# Fitting a minibinder to a helix-turn-helix regulator

How can a small protein cover exposed hydrophobic side chains while satisfying the charges, amides and backbone groups between them? This site on a helix-turn-helix transcriptional regulator from Actinomycetota poses that problem, mixing phenylalanine, methionine and leucine with lysine, asparagine and glutamine.

Target sequence: MTENINKTADFFKALSDPTRIKILKLLLSGKNLCVGMIALQLNITQSAVSQQLKILKATGMVEGTKAGFNMHYRVKEDVFKKYGINISKIL

Starting 90-residue binder: NSEGESKYTEEEVAEKFDRFGYEIVKRMVERGMTSEQAPDVRREVRRQLYNRSLDFAERNGIEISDSELDDSVDMTMRMAKAYLKKKAKN

Predicted structure:
């Protein structure tokens, strides 16, 4: 189906960005982080982090969980495994 | 629509509260905070987040529990530690 091909293309397109890779690496260090902490650690604006997280969420690579007034993000490793990728070993 | 942008998604609300936390930390460091572990720092962070949350909650209909506020304080204190570490390396 064209939809499955397009989803696969979107997944790898989202993965092929240095900033998004840095975000994934940071989250894989075993920490659930909010936008503010990600922005601080990567020395980019919160707006830039938010835009990147929207892309990562849309492809299923990360999920957000509300904690207080903050949204904490984590990597969904099972999504990468569906494509044969052990993302925690690569990053 | 554009006239109805008075409501934010939960993600947008969370991002604004992250910004409040970051601004609080930045201002406290600018005024001479050198350690997030000083006894009054957590109390002041909580006070400022609470005050900002009241204004925001009224406009967006978000309930605020002490537990949720304390979670946000915890994250802001983590930002403070990271901010101080990053500033010390410069």
């Amino acid at each position: 189906m064209t939809e499955n091909i397009n989803k696969t293309a979107d997944f790898f397109k989202a993965l092929s960005d240095p900033t998004r890779i840095k975000i994934l690496k940071l989250l894989l260090s075993g920490k659930n982080l909010c936008v503010g902490m990600i922005a601080l650690q990567l020395n980019i604006t919160q707006s830039a982090v938010s835009q990147q997280l929207k892309i990562l969420k849309a492809t299923g690579m990360v999920e957000g969980t509300k904690a207080g007034f903050n949204m904490h993000y984590r990597v969904k490793e099972d999504v990468f495994k569906k494509y044969g990728i052990n993302i925690s070993k690569i990053l | 629509n554009s006239e109805g942008e008075s409501k934010y998604t939960e993600e947008e609300v969370a991002e604004k509260f992250d910004r409040f936390g970051y601004e609080i930390v930045k201002r406290m460091v600018e005024r001479g905070m050198t350690s997030e572990q000083a006894p009054d720092v957590r109390r002041e962070v909580r006070r400022q987040l609470y005050n900002r949350s009241l204004d925001f909650a009224e406009r967006n209909g978000i309930e605020i529990s002490d537990s949720e506020l304390d979670d946000s304080v915890d994250m802001t204190m983590r930002m403070a530690k990271a901010y101080l570490k990053k500033k010390a390396k410069n």

All structures and outcomes here are predictions, and none rests on a binding measurement. Each step edits the parent, meaning the best binder so far.

## Step 1: M75L

What happens when methionine in binder helix 3 becomes leucine? Predicted affinity is about the same, so the parent stays. Leucine keeps target C34 and N70 but loses H72, while binder M79 gains target M37, perhaps compensating.

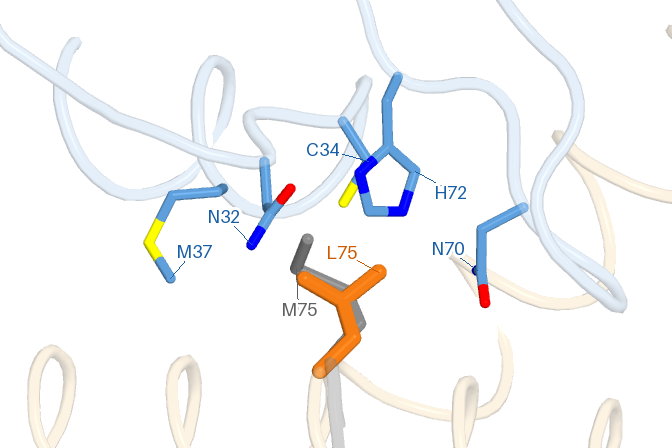
M75L near target C34, N70 and H72, with the old side chain gray, the new one orange and target residues blue. Here and below, any dashes link polar atoms that lie close in one sampled model; some don't hold up in repeat predictions, and the text doesn't count them.

## Step 2: A82D

How does a carboxylate fare farther along helix 3? The edit is predicted to destabilize the complex and is dropped. Alanine rests against target M37 and L40, whereas the variant cannot be placed reliably. Burying charge against these hydrophobic residues is probably costly.

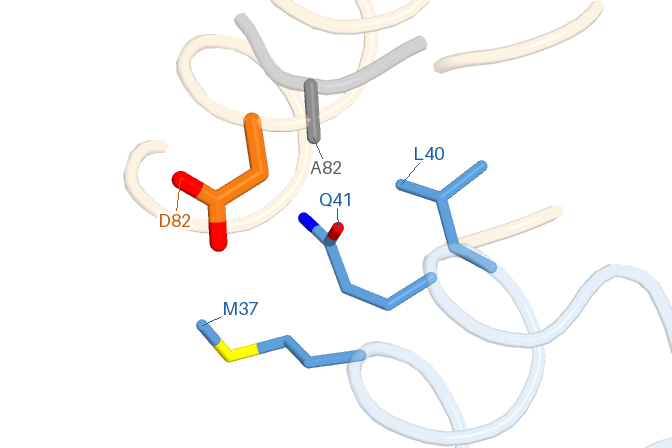
A82D beside target M37, L40 and Q41.

## Step 3: E11L

What if a glutamate in binder helix 1 becomes hydrophobic? Little change in affinity is expected, and the parent stands. Glutamate forms a salt bridge with target K57 and touches M71. Leucine meets target Y73 instead, possibly an even trade.

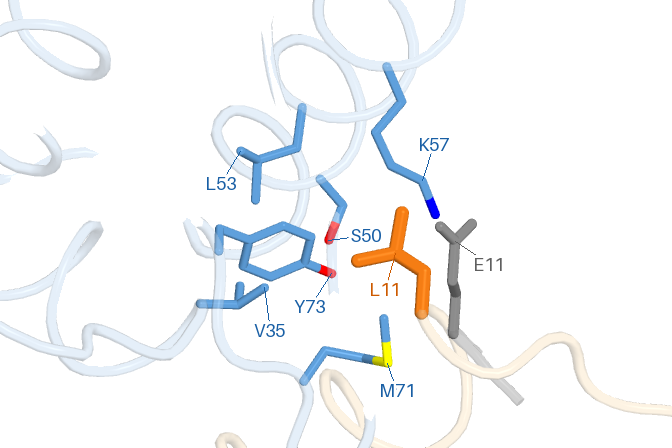
E11L with target K57, M71 and Y73.

## Step 4: D18F

Can an aromatic ring replace this helix 1 aspartate? The edit is expected to reduce affinity and is discarded. Aspartate touches target C34 and hydrogen-bonds to N70 and the V35 backbone. Phenylalanine cannot make those bonds, which may explain why no dependable binding arrangement emerges.

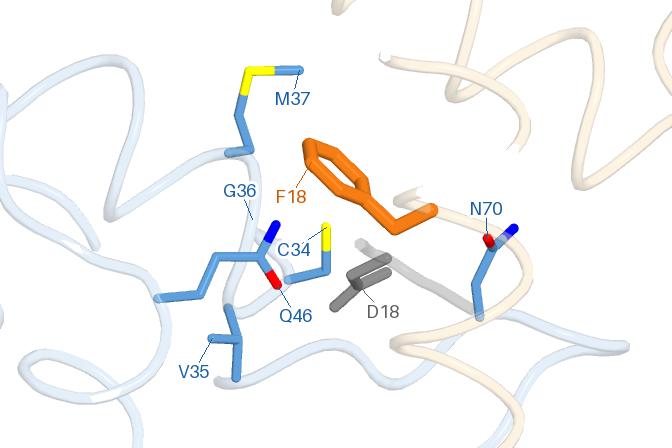
D18F near target C34, V35 and N70.

## Step 5: D18F+L69V+A82G

What if two smaller side chains accompany that ring? The set is predicted to destabilize the complex, so the parent remains. The binder's placement is uncertain, but D18F again removes hydrogen-bonding groups, and A82G removes the methyl facing target M37 and L40. Binder L69 has no consistent target contact. The individual effects cannot be separated.

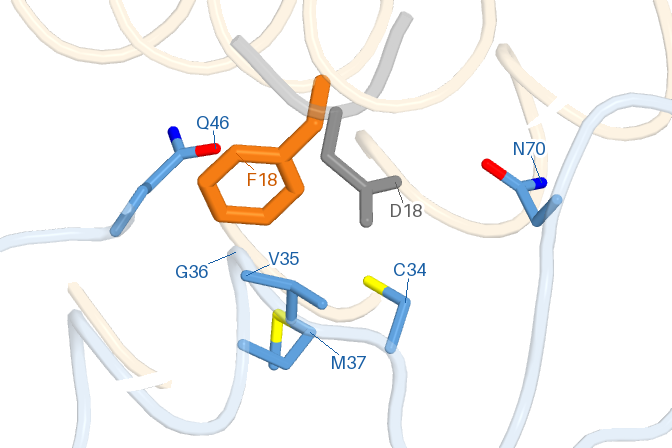
D18F, from the combined edits, beside target C34, V35 and N70.

## Step 6: D18N+E68N+K86Y

How do neutral polar residues compare with charged ones? Together they are expected to reduce affinity, and none is kept. In the parent, D18 bonds to target V35 and N70, E68 pairs with target K66, and K86 bonds to the target L40 backbone. Lost charge may matter, but the variant's geometry is too uncertain to say where.

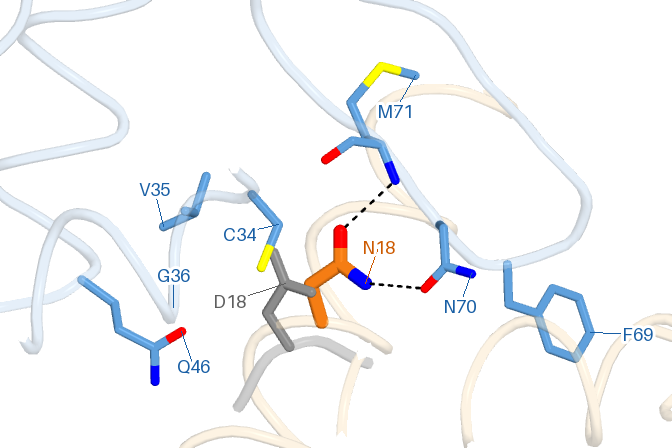
D18N among target C34, V35, G36 and N70.

## Step 7: R78K

Does the choice of positive side chain matter here? Predicted stability hardly moves, and the parent is retained. Both residues only graze target M37, consistent with a peripheral position on binder helix 3.

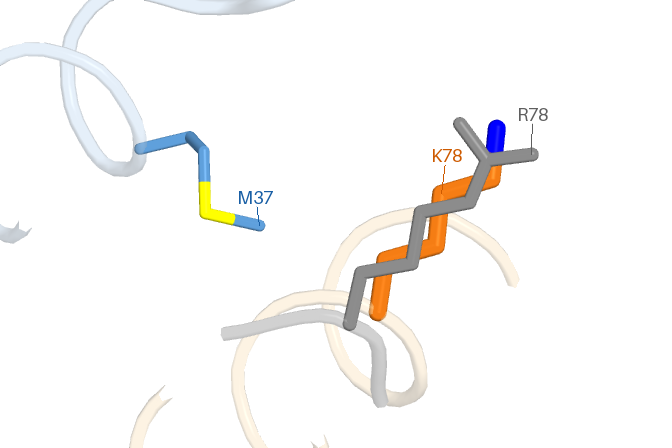
R78K next to target M37.

## Step 8: I64F

What does an aromatic ring do in this binder loop? Expected affinity stays about level, leaving the parent in place. Isoleucine and phenylalanine both lie against target F69. Added contacts, from binder E68 to target F69 and binder D71 to target G68, bring no evident benefit.

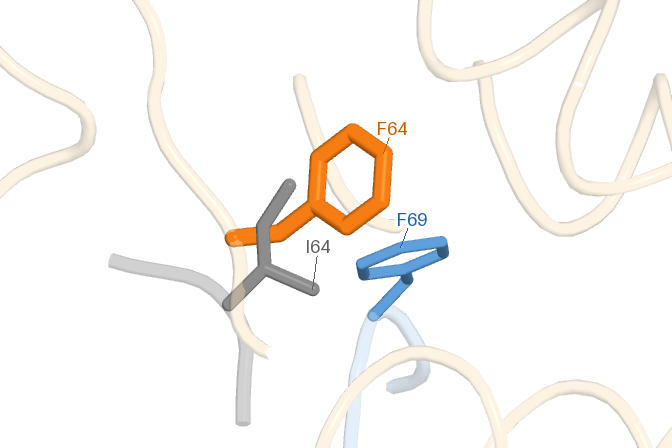
I64F beside target F69.

## Step 9: M79K

Can lysine stand in for the similarly long methionine? It is predicted to destabilize the complex and is set aside. Methionine covers target G36, while the lysine variant finds no convincing fit. Close packing over glycine may leave a charge too little water.

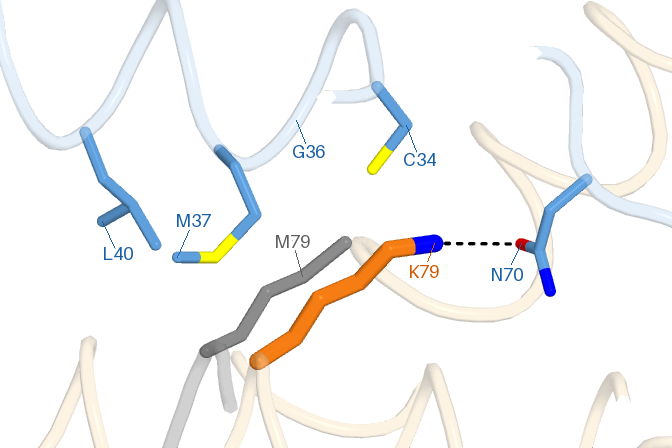
M79K near target G36, M37 and L40.

## Step 10: F17V+I64W+A82F

What follows from resizing several hydrophobic residues? Modelled stability is essentially unchanged, so the parent continues. Binder positions 17 and 64 still touch target F69, and F82 adds target Q41 to alanine's contacts with M37 and L40. These positions seem tolerant of size, although opposing effects could cancel.

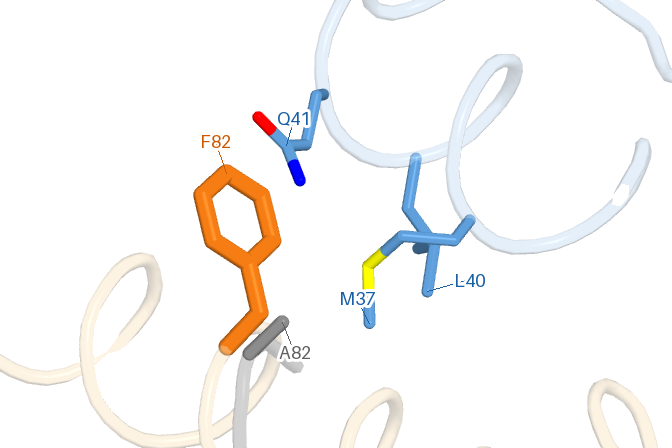
A82F with target M37, L40 and Q41.

## Step 11: E68L

How does leucine serve in place of this helix 3 glutamate? It is expected to reduce affinity, and glutamate stays. Binder E68 forms a salt bridge with target K66 and rests on G68. The variant has no trustworthy placement, plausibly because that charge pair helps orient the helix.

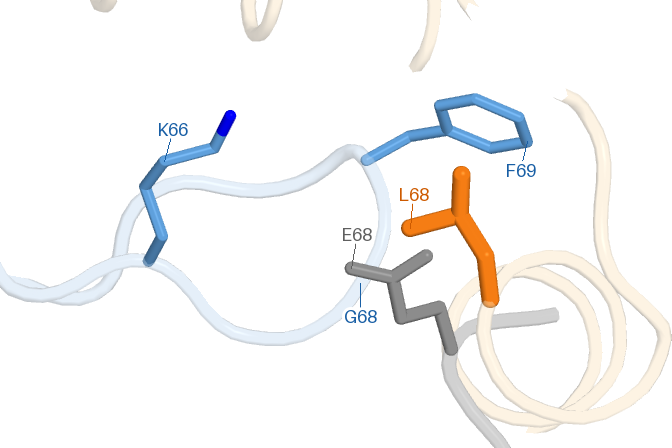
E68L near target K66, G68 and F69.

## Step 12: A14K

What if a small helix 1 residue becomes long and charged? The edit is predicted to destabilize the complex and is rejected. Alanine nestles against target N70 and M71. Lysine leaves the binding geometry unresolved, suggesting that its bulk or charge is hard to accommodate.

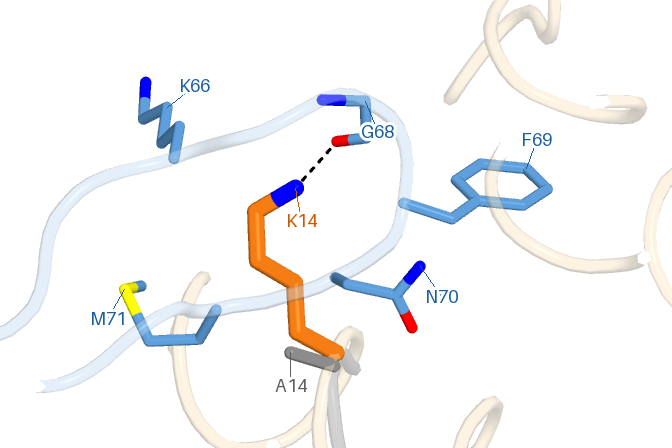
A14K beside target F69, N70 and M71.

## Step 13: A57L

What comes of enlarging an alanine in binder helix 2? Leucine is predicted to stabilize the complex greatly, and this design becomes the parent. Alanine has no lasting target contact, but leucine reaches target F69, probably shielding more of its ring from water.

Binder A14 also gains a backbone-to-backbone hydrogen bond with target F69. Binder E68 and D71 add packing on target F69 and G68, respectively, while binder E15 loses target V35.

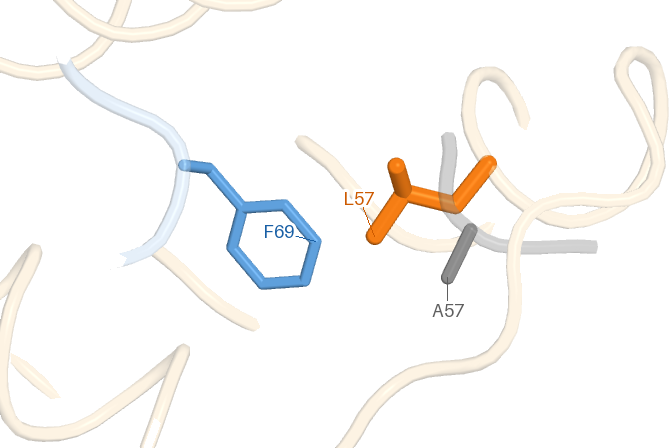
A57L next to target F69.

## Step 14: E11L

How does this earlier edit behave in the new parent? It is now expected to reduce affinity sharply and is not kept. The salt bridge to target K57 gives way to leucine contacts with K66 and M71. Despite new contacts elsewhere, binder L57 loses target F69, and binder D18 loses its bond to the target G36 backbone.

The binder appears to shift. That may cost more than in step 3 because there is now an L57 contact to lose.

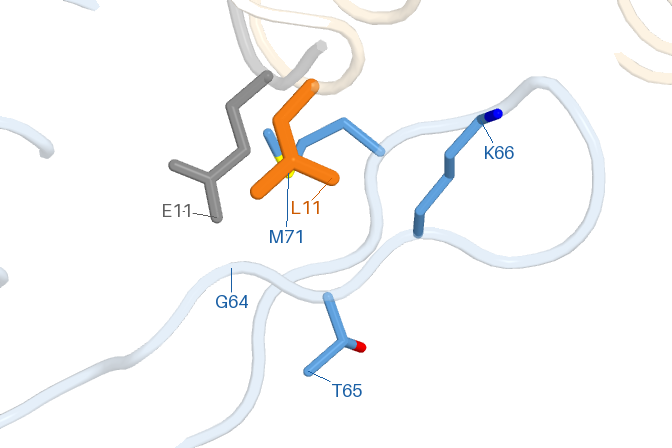
E11L near target K66 and M71, with the old binder overlaid on the new pose.

## Step 15: S72M

What happens when a helix 3 hydroxyl gives way to a longer, nonpolar chain? The change is predicted to destabilize the complex, so serine remains. Serine hydrogen-bonds to target N70 and the F69 backbone, whereas methionine only presses against those residues. Binder A14 and D18 also lose bonds to target F69 and N70, respectively, and binder L57 leaves target F69, suggesting wider disruption.

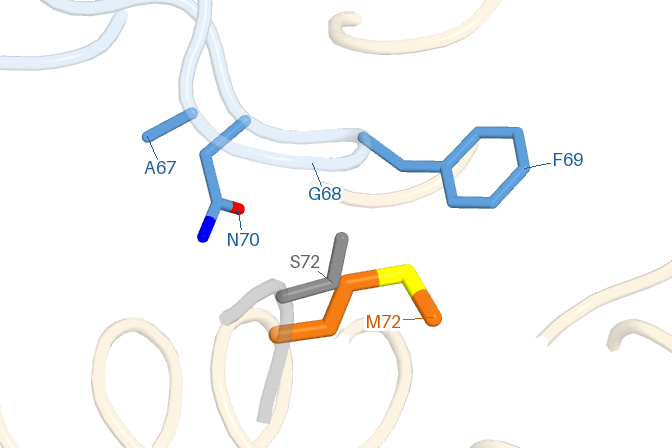
S72M with target G68, F69 and N70.

## Step 16: E10D+R78E+A82V

How do a shorter acid, a reversed charge and a branched side chain combine? They are expected to enhance affinity, and all carry forward. Binder position 10 keeps touching target K66, while position 78 trades a hydrogen bond to the target N32 backbone for packing on M37.

In this parent A82 touches only target M37; valine also reaches L40 and Q41. Binder Y22 gains target L40 too. Fuller hydrophobic coverage may help, but no edit can be credited alone.

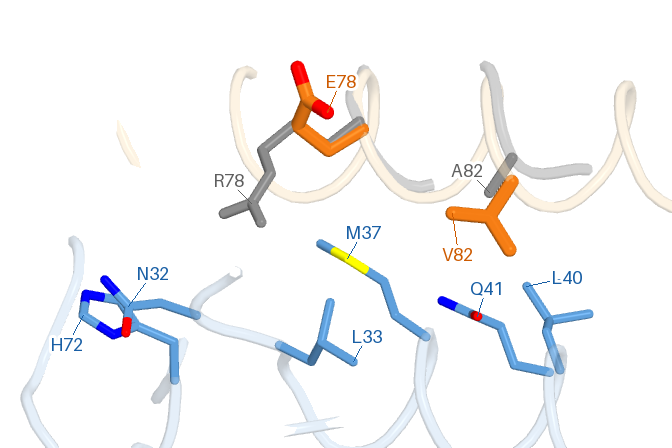
A82V and R78E near target N32, M37, L40 and Q41.

## Step 17: G21Q

What does an amide do where helix 1 has a glycine? Glutamine is predicted to stabilize the complex and joins the parent. Glycine makes no regular target contact, whereas glutamine hydrogen-bonds to target N70. Binder K86 also gains a bond to the target Q41 backbone.

These gains apparently outweigh the losses: binder A14's backbone bond to target F69, and binder D18's contacts with target C34 and the V35 backbone.

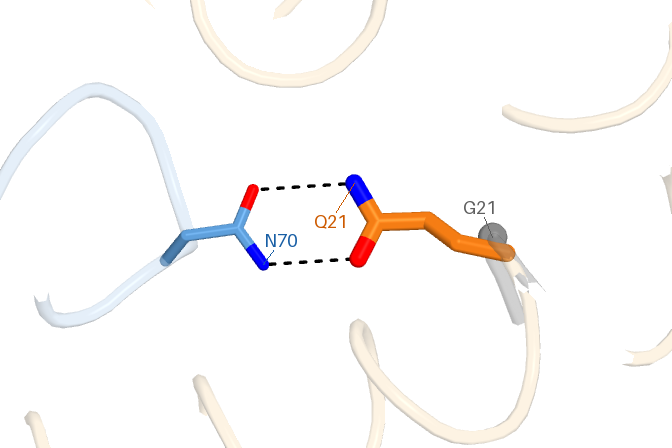
G21Q beside target N70.

## The resulting design: E10D+G21Q+A57L+R78E+A82V

The best design overall comes from step 17. Its interface is modelled with confidence, and its edits together are expected to enhance affinity greatly over the start.

Final sequence: NSEGESKYTDEEVAEKFDRFQYEIVKRMVERGMTSEQAPDVRREVRRQLYNRSLDFLERNGIEISDSELDDSVDMTMEMAKVYLKKKAKN

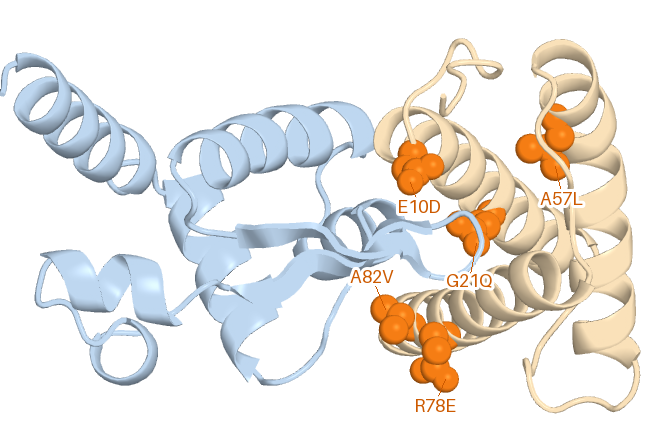
The whole final complex, with the target pale blue, the binder pale orange and side chains that differ from the start as orange spheres.

## What this target wants

The predictions favor hydrophobic cover around target F69, especially leucine at binder position 57, alongside a nonpolar residue at 17. Neighboring target N70 suits hydrogen-bonding partners, supplied by binder D18, Q21 and S72.

Along target G36, M37 and L40, the models favor nonpolar side chains such as binder M79 and V82, with methionine or leucine nearby at 75. They also favor glutamates at binder positions 11 and 68, opposite target K57 and K66, and a small alanine at binder position 14.

The predictions argue against lysine at binder positions 14 or 79, aspartate at 82, and hydrophobic replacements for D18, E68 or S72. Leucine at 11 is tolerated in the starting design but is best avoided once L57 is present.